Side-chain preferences of an antibody Fv at the surface of a plant B3 domain

A single tryptophan was the only aromatic residue in an otherwise polar site on the target, a TF-B3 domain-containing protein from Malpighiales. Around it lay strands rich in glutamate, glutamine and threonine, along with loop residues and part of a helix. Every structure described here was modelled, and every binding outcome was a prediction from those models rather than a measurement.

Target sequence: MEQHLFTKLLSQTDTSHRLTIPVANLGDFDIPSGQHAINIEATDTTEQQWTFTLSIRRNNNPNPRPVFNGQWIRFVREKGLRAGDRIVFSRQQTEGDGVQYRIRAEREIFNIWVNVQ

Starting Fv: VH: EVQLQESGPSLVKPSQTLSLTCSVTGDSITRQLWSWIRKFPGNKLEYMGYISREGKAFYHPSLKSRISITRDTSKNQHYLQLSSVTTEDTATYYCANKKGEYWGEGTLVTVSA VL: DIVLTQSPATLSVTPGDSVSLSCRASQSVDNLLHWYQQKSHESPRLLIKYATQRISGIPSRFSGSGSGTDFTLSINSVETEDFGMYFCQQTYGNPRTFGGGTKLEIK

Predicted complex (target, then binder):
């Protein structure tokens, strides 16, 4: 069963540098204690796999800034995403106790969100 | 423990289709992503493509018009087909999981008239 | 295609020496850079994933560093079983590409 993790409306910075992720959802990624980054494998709606590096950005304040790097900007460019588009990120239990992350990009056209493949 | 073994002809004539089998033991092929890689004379490695858990293949752009990667889950095998081969396709061919943790022994395929 | 340039092409050393092997990418690959060893008549063996993460079972004398475009594989106190070819591979772009390799050989 697919579990929704977050939806993010993309900013200009999200499409040019890295994706900032809501802090409330950080626990859903099972980051081992003491680690600052992990590599996340996510599958898009065309079944292509992407590797994102989820890391905590230090910015001299008490609130962490989790981000995706790795192939994030390649994903943006290949899908043609821009500010105002959105990402829906989820996870799915797979065979053998595995977890598969899934990512979908969407664009609003006439008040309807449509999949960007 | 996961083990991979390539099999197929060691000699293929130009313009024919190169066909190789990767047999996997120790795990179901539906639990991982699987790749084909080749090593040319002179130690040049080329990543050819992979097949997803759902059975969709993704290819090196320069090979896309003549490569096919498929699988048979009941036999726990995945396959490489490369059509219209030339002598430049002479290489040692490896199958591996996409993460690169498990590799077959490799099989030399010579393309010669 | 992302080109990975490895240097030197050949590195001749005596067992016990410490060495560094370089891999430079033509554009940033973030941390999606991996190191393989291939000895004569063997299949490639993954040593380091994601630039710095040593694979389970790989001796601690192997370490990786770098990000972006410049990467280094270090071997502290080379042992006789370490001689062979070393390749870097990037998995950021399509196609995934390998470097041309560094041959580590006995002096």
């Amino acid at each position: 069963m697919e579990q929704h993790l977050f939806t993010k409306l993309l900013s200009q910075t999200d499409t040019s540098h890295r994706l900032t992720i809501p802090v409330a959802n950080l626990g859903d990624f099972d980051i081992p204690s003491g680690q600052h980054a992990i590599n996340i494998e996510a599958t898009d709606t065309t079944e292509q796999q992407w590797t994102f590096t989820l890391s905590i950005r230090r910015n001299n304040n008490p609130n962490p800034r989790p981000v995706f790097n790795g192939q994030w900007i390649r994903f943006v460019r290949e899908k043609g995403l821009r500010a105002g588009d959105r990402i829906v990120f989820s996870r799915q239990q797979t065979e053998g106790d595995g977890v598969q992350y899934r990512i979908r990009a969407e664009r609003e056209i006439f008040n309807i969100w449509v999949n960007v493949q | 423990e996961v083990q991979l073994q390539e099999s197929g002809p060691s000699l293929v004539k130009p313009s024919q289709t190169l066909s190789l089998t990767c047999s996997v033991t120790g795990d179901s092929i539906t639990r991982q992503l699987w790749s084909w890689i080749r090593k040319f004379p002179g130690n040049k490695l080329e990543y050819m493509g992979y097949i997803s858990r759902e059975g969709k293949a993704f290819y090196h752009p320069s090979l896309k018009s003549r490569i096919s990667i498929t699988r048979d889950t009941s036999k726990n095998q995945h396959y490489l087909q490369l059509s219209s081969v030339t002598t430049e396709d002479t290489a040692t061919y490896y199958c591996a999981n996409k993460k690169g943790e498990y590799w077959g022994e490799g099989t030399l395929v010579t393309v010669s008239a | 295609d992302i080109v990975l340039t490895q240097s030197p092409a050949t590195l001749s050393v005596t067992p016990g020496d410490s060495v560094s092997l370089s891999c430079r990418a033509s554009q940033s690959v973030d941390n999606l850079l991996h190191w393989y060893q291939q000895k004569s008549h063997e299949s490639p063996r993954l040593l380091i994933k994601y630039a710095t993460q040593r694979i389970s079972g790989i001796p601690s004398r192997f370490s990786g560093s770098g990000s972006g475009t410049d990467f280094t594989l270090s071997i502290n106190s080379v042992e006789t079983e370490d001689f062979g070819m070393y390749f870097c591979q990037q998995t950021y772009g399509n196609p995934r590409t390998f470097g041309g390799g560094t041959k580590l050989e006995i002096k």

Binder residues carry the prefix H: or L: for the heavy or light chain, and target residues carry none. Numbering is sequential along each chain and follows no antibody scheme. Initially, the heavy chain met T46 to Q49, just before the tryptophan W50, while the light chain covered N39, E41, T51, T53, G70, Q71 and R74. Each design was compared with the baseline, the best design up to that point, beginning with this Fv.

The H:R53Y variant was predicted to bind neither better nor worse than the baseline. In CDR-H2, the arginine had only grazed Q100, whereas the tyrosine lay against it. The added contact apparently offered little, and the swap was not kept.

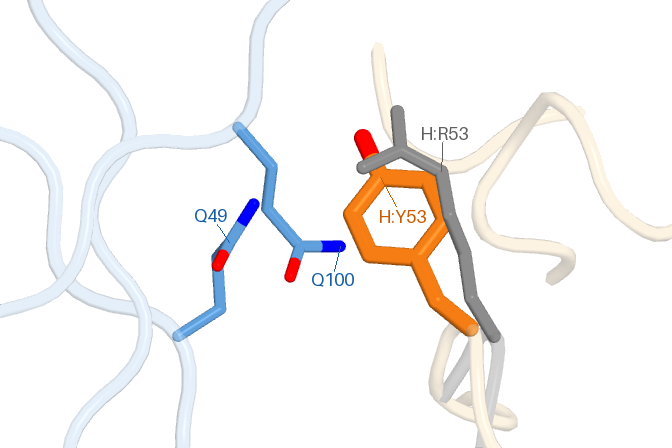
H:R53Y near Q49 and Q100, with the old side chain in gray, the new one in orange and target residues in blue. Throughout, dashed lines are the polar contacts of just the one model drawn; the text follows the consensus of the predictions, so the two can differ.

The binding prediction for H:K98A was no change. This CDR-H3 lysine had donated a hydrogen bond to Q49, and alanine made no lasting contact. The bond therefore seemed dispensable, perhaps because water can satisfy both partners equally well. The baseline stood.

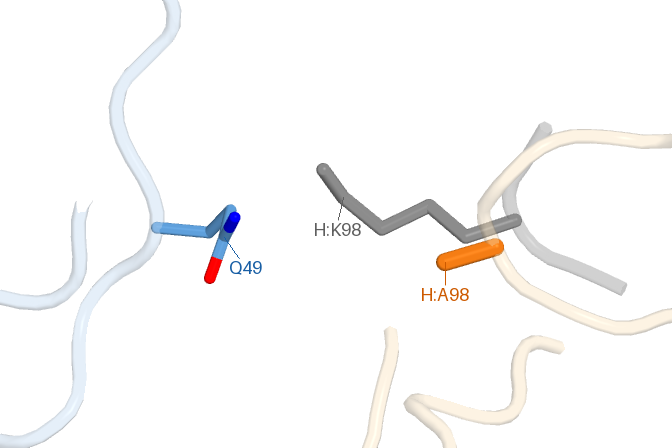
H:K98A beside Q49.

With L:Y92E, the Fv was expected to grip the target better. The CDR-L3 tyrosine had rested against G70, Q71 and R74. Glutamate gave up that packing but retained the backbone hydrogen bonds to Q71 and R74 and added a salt bridge to R74. Pairing with the helical arginine's charge appeared more useful than covering it with a ring, and this design became the baseline.

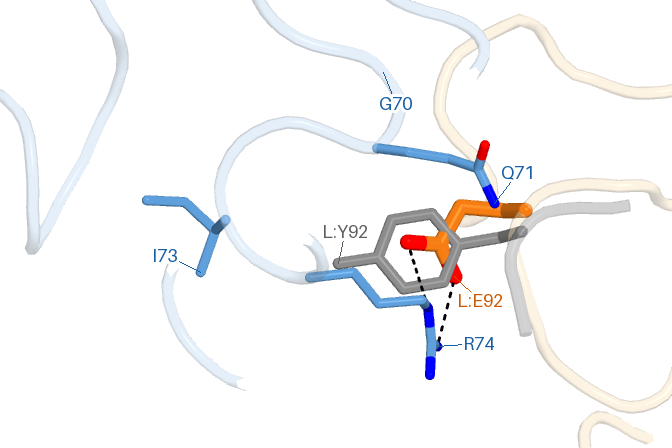
L:Y92E among G70, Q71, I73 and R74.

The H:R31Q/H:Y50R variant looked like a far worse binder in the models. In the baseline, H:R31 of CDR-H1 formed a salt bridge with E95, and H:Y50 of CDR-H2 hydrogen-bonded to the Q49 backbone. The variant could not be placed reliably on the target, so its contacts were unknown and neither swap could be singled out. Both were discarded.

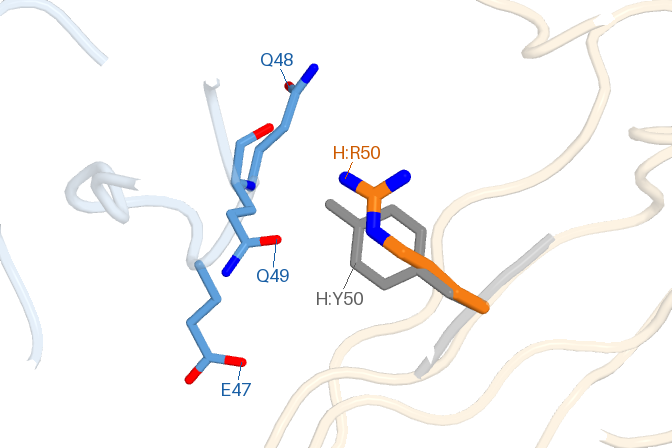
H:Y50R near E47, Q48 and Q49, with the variant laid onto the earlier design's pose.

For H:F58V/L:Q27E, the computed outcome was a large loss. The CDR-H2 phenylalanine had packed against E47 and Q48, which the shorter valine no longer reached. In CDR-L1, glutamate merely brushed R74, as glutamine had. H:K56 gained packing on T46, but the H:R31 bridge to E95 disappeared. The missing ring was the likelier cause, although this rejected pair could not establish it.

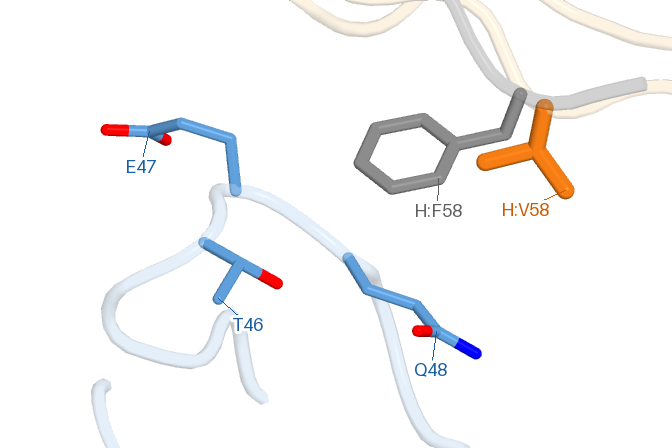
H:F58V beside T46, E47 and Q48.

With H:F58H/L:D30K, the modelled grip was much weaker, and the baseline was retained. Histidine put a smaller, more polar ring where phenylalanine had covered E47 and Q48. Lysine reversed the charge of a CDR-L1 aspartate that had hydrogen-bonded to T53 and the G70 backbone. No trustworthy pose emerged, and either swap might have been responsible.

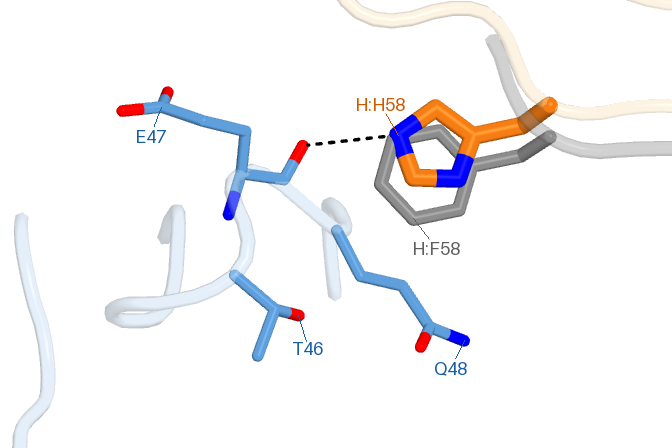
H:F58H beside T46, E47 and Q48.

The H:G55T/H:K56G variant was predicted to be a far worse binder. H:G55 had scarcely met E47, while H:K56 packed against it and hydrogen-bonded to the T46 backbone. The variant's position on the target was uncertain. Removing the lysine side chain and shifting the flexible glycine could each have disturbed CDR-H2, and neither swap was kept.

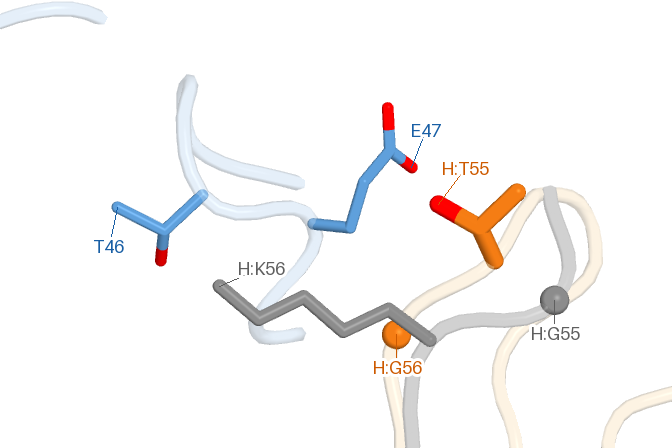
H:G55T/H:K56G near T46 and E47.

The prediction for H:R53Y, now on the L:Y92E baseline, was no change. Here the arginine had formed a salt bridge with D97, which tyrosine exchanged for packing on Q100. Elsewhere, H:Y50 settled against Q49, the close approach of like charges between H:E54 and E47 ended, and H:K98 lost its bond to Q49. These shifts may have cancelled out, and arginine stayed.

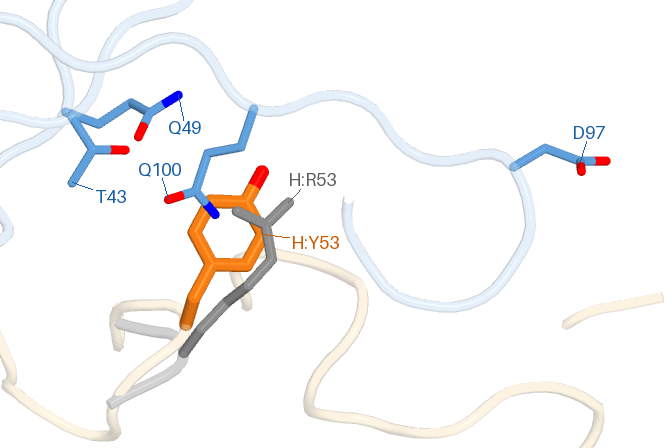
H:R53Y among T43, Q49, D97 and Q100.

With H:R53P/L:D30N, the Fv was expected to hold the target far less well, and the pair was dropped. Proline lost the D97 bridge and made no steady contact. Asparagine preserved the packing and backbone bond at G70 but lost the bond to T53. Since tyrosine had given up the same bridge harmlessly, distortion of CDR-H2 by proline was a plausible, though unisolated, cause.

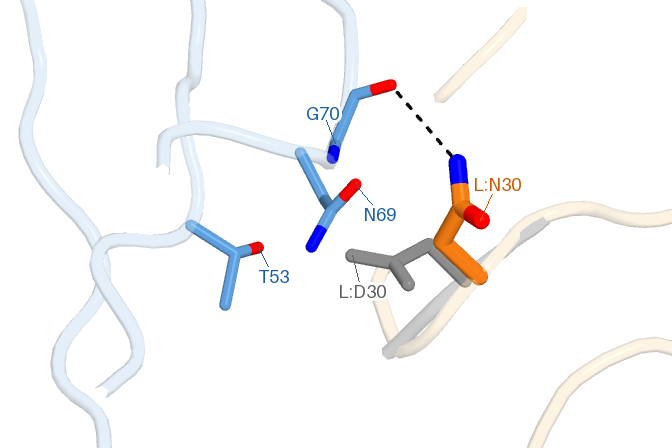
L:D30N near T53, N69 and G70.

The H:F58K variant emerged from the modelling as a much worse binder. Lysine found a salt bridge with E78 but abandoned the packing on E47 and Q48, and both the H:R31 bridge to E95 and the H:K56 bond to T46 were lost. This single swap showed that phenylalanine mattered, probably because its broad, flat ring steadied the heavy chain on the strand. It remained in the baseline.

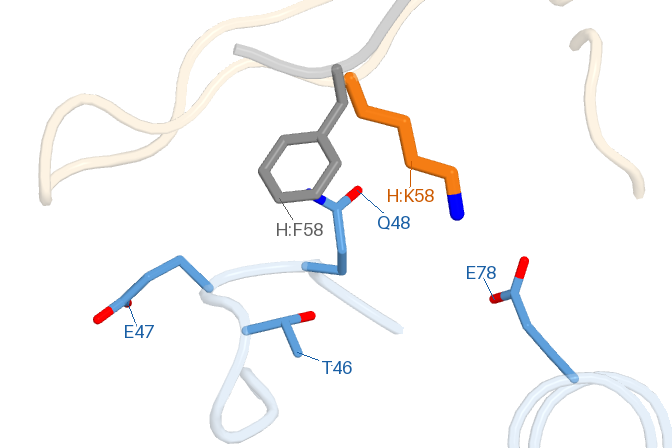
H:F58K among T46, E47, Q48 and E78.

For L:D30Q, no change in binding was predicted. Glutamine kept the packing and backbone bond at G70 while losing the bond to T53. L:N31 also released N39, and H:R31 gained packing on E95. Neither the negative charge nor its T53 bond seemed essential, which strengthened the suspicion of proline in H:R53P/L:D30N. The swap was not adopted.

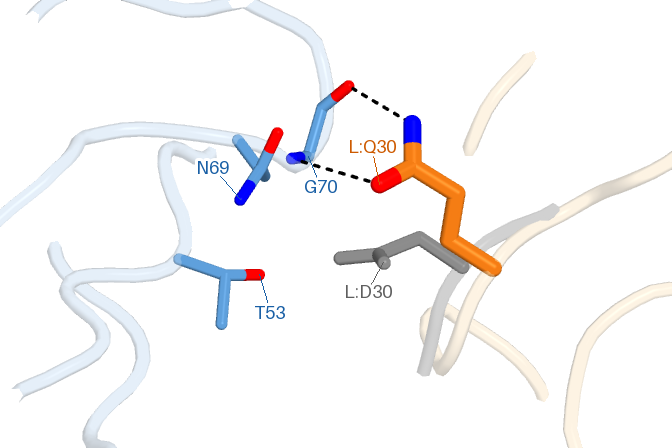
L:D30Q near T53, N69 and G70.

With L:E92F, the computed grip was worse. Phenylalanine packed on G70 and Q71 and retained both backbone hydrogen bonds, but could not form the salt bridge to R74. As with the original tyrosine, aromatic packing seemed a poor substitute for charge pairing, and glutamate stayed.

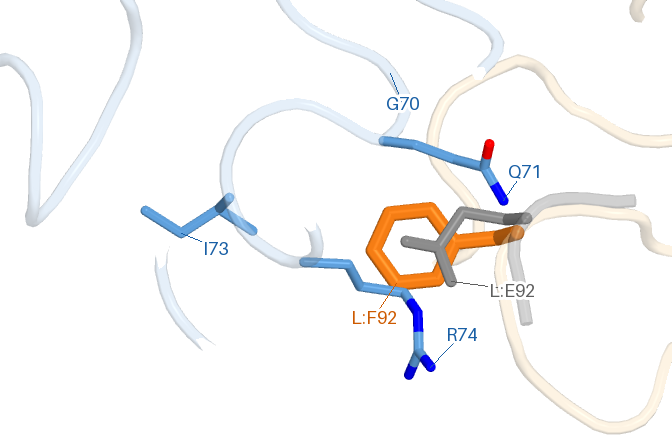
L:E92F among G70, Q71, I73 and R74.

The H:K99R variant was predicted to be a better binder than the baseline. The CDR-H3 lysine had made only glancing contact with E41 and D97, whereas arginine packed on E41 and formed a salt bridge with it. Its longer reach and flat guanidinium group probably suited the carboxylate well enough to outweigh the loss of the L:Y50 hydrogen bond to E41. The swap joined L:Y92E in the baseline.

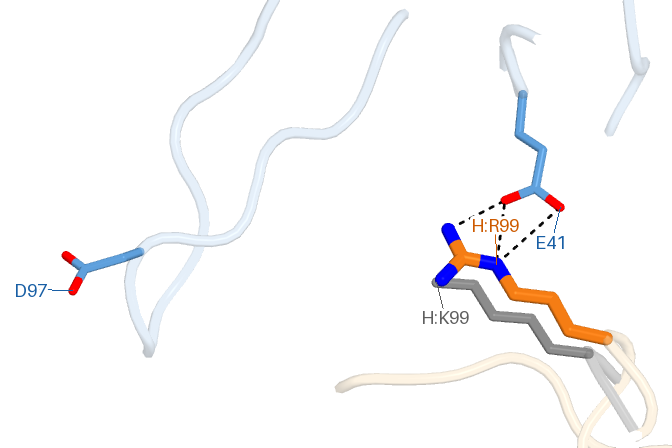
H:K99R near E41 and D97.

The modelled result for H:R99H/L:E92Q was a large loss. Histidine still packed on E41, and L:Y50 recovered its bond there. Glutamine kept the backbone bonds to Q71 and R74, packed on Q71 and bonded to the G70 backbone. The salt bridges to E41 and R74 were both gone, however, suggesting that neutral contacts could not replace them. The cost of each was not separated, and the pair was rejected.

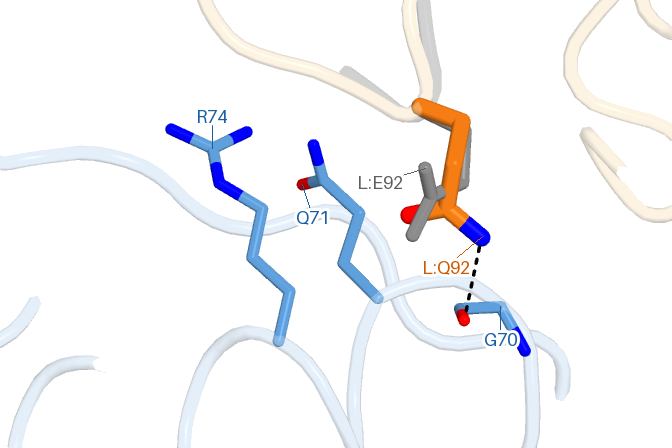
L:E92Q beside G70, Q71 and R74.

With H:K98Y/L:P95T, the Fv was expected to grip better. Tyrosine replaced the lysine's hydrogen bond to Q49 with packing, and H:Y50 also closed against Q49. In CDR-L3, neither proline nor threonine held any steady contact, but neighbouring L:N94 gained a hydrogen bond to Q71. L:Y50 regained its bond to E41, while L:L32 lost its packing on Q71. Better enclosure of Q49, a relaxed CDR-L3 or both could have explained the gain, and the two swaps entered the baseline together.

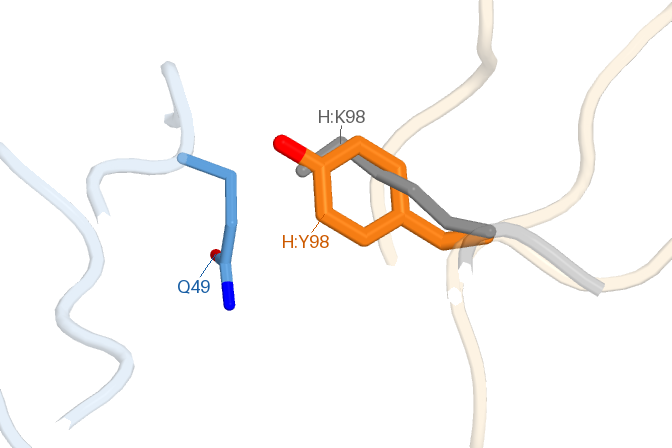
H:K98Y beside Q49.

On this baseline, the L:E92F variant was predicted to be a worse binder. The ring packed on G70 and R74 and kept the backbone bond to Q71, but the salt bridge and backbone bond to R74 were lost, as was the L:N94 bond to Q71. The result again pointed to a preference for an acid opposite R74, and glutamate was retained.

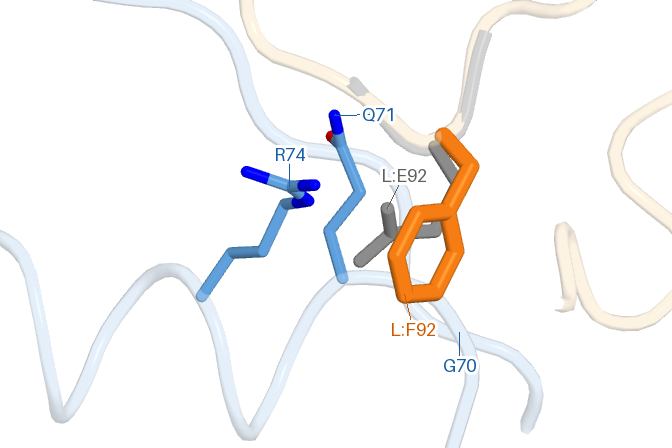
L:E92F beside G70, Q71 and R74.

The binding prediction for H:R31G was no change, and the baseline stood. Arginine had packed on E95 and formed a salt bridge with it. Glycine did neither, while H:S52 gained a hydrogen bond to E47. The E95 bridge thus seemed expendable, which made H:Y50R the likelier, though unconfirmed, source of the loss in H:R31Q/H:Y50R.

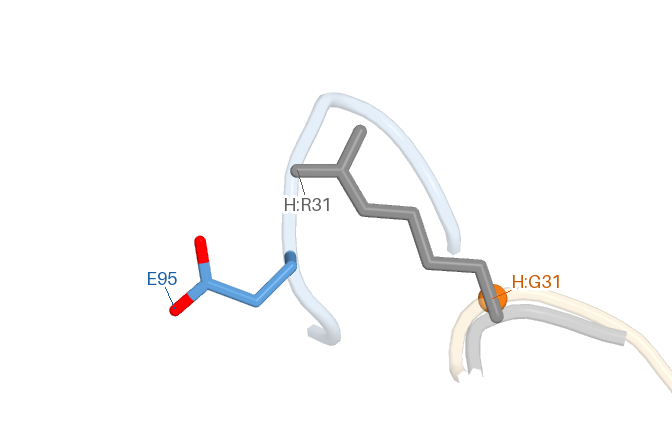
H:R31G near E95.

The best design overall carried H:K98Y, H:K99R, L:Y92E and L:P95T. It was predicted to bind far better than the starting Fv, and its interface was modelled with confidence.

Final Fv: VH: EVQLQESGPSLVKPSQTLSLTCSVTGDSITRQLWSWIRKFPGNKLEYMGYISREGKAFYHPSLKSRISITRDTSKNQHYLQLSSVTTEDTATYYCANYRGEYWGEGTLVTVSA VL: DIVLTQSPATLSVTPGDSVSLSCRASQSVDNLLHWYQQKSHESPRLLIKYATQRISGIPSRFSGSGSGTDFTLSINSVETEDFGMYFCQQTEGNTRTFGGGTKLEIK

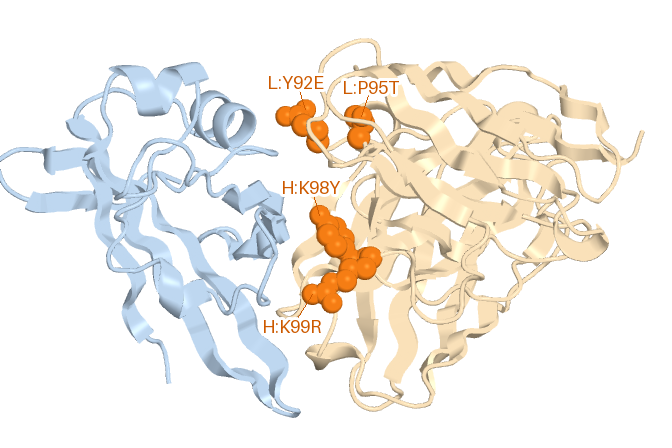
The whole final complex, with the target in pale blue, the binder in pale orange and side chains that differ from the start as orange spheres.

Taken together, the predictions favored two well-placed charges: glutamate at L:92 opposite R74, and arginine at H:99 opposite E41. Between these, the Fv packed on T51 and bonded to T53, while phenylalanine at H:58 was favored over E47 and Q48. Tyrosines at H:50 and H:98 covered Q49 in the best design, although the benefit of H:Y98 was never separated from that of L:T95. The models tolerated tyrosine at H:53, glutamine at L:30 and glycine at H:31, so not every salt bridge or hydrogen bond counted. They disfavored aromatic rings at L:92, neutralizing both key charges, and replacing H:F58, even with a residue that made a new salt bridge. On the weaker evidence of paired swaps, they also argued against arginine at H:50, proline at H:53 and rearranging the glycine and lysine at H:55 and H:56.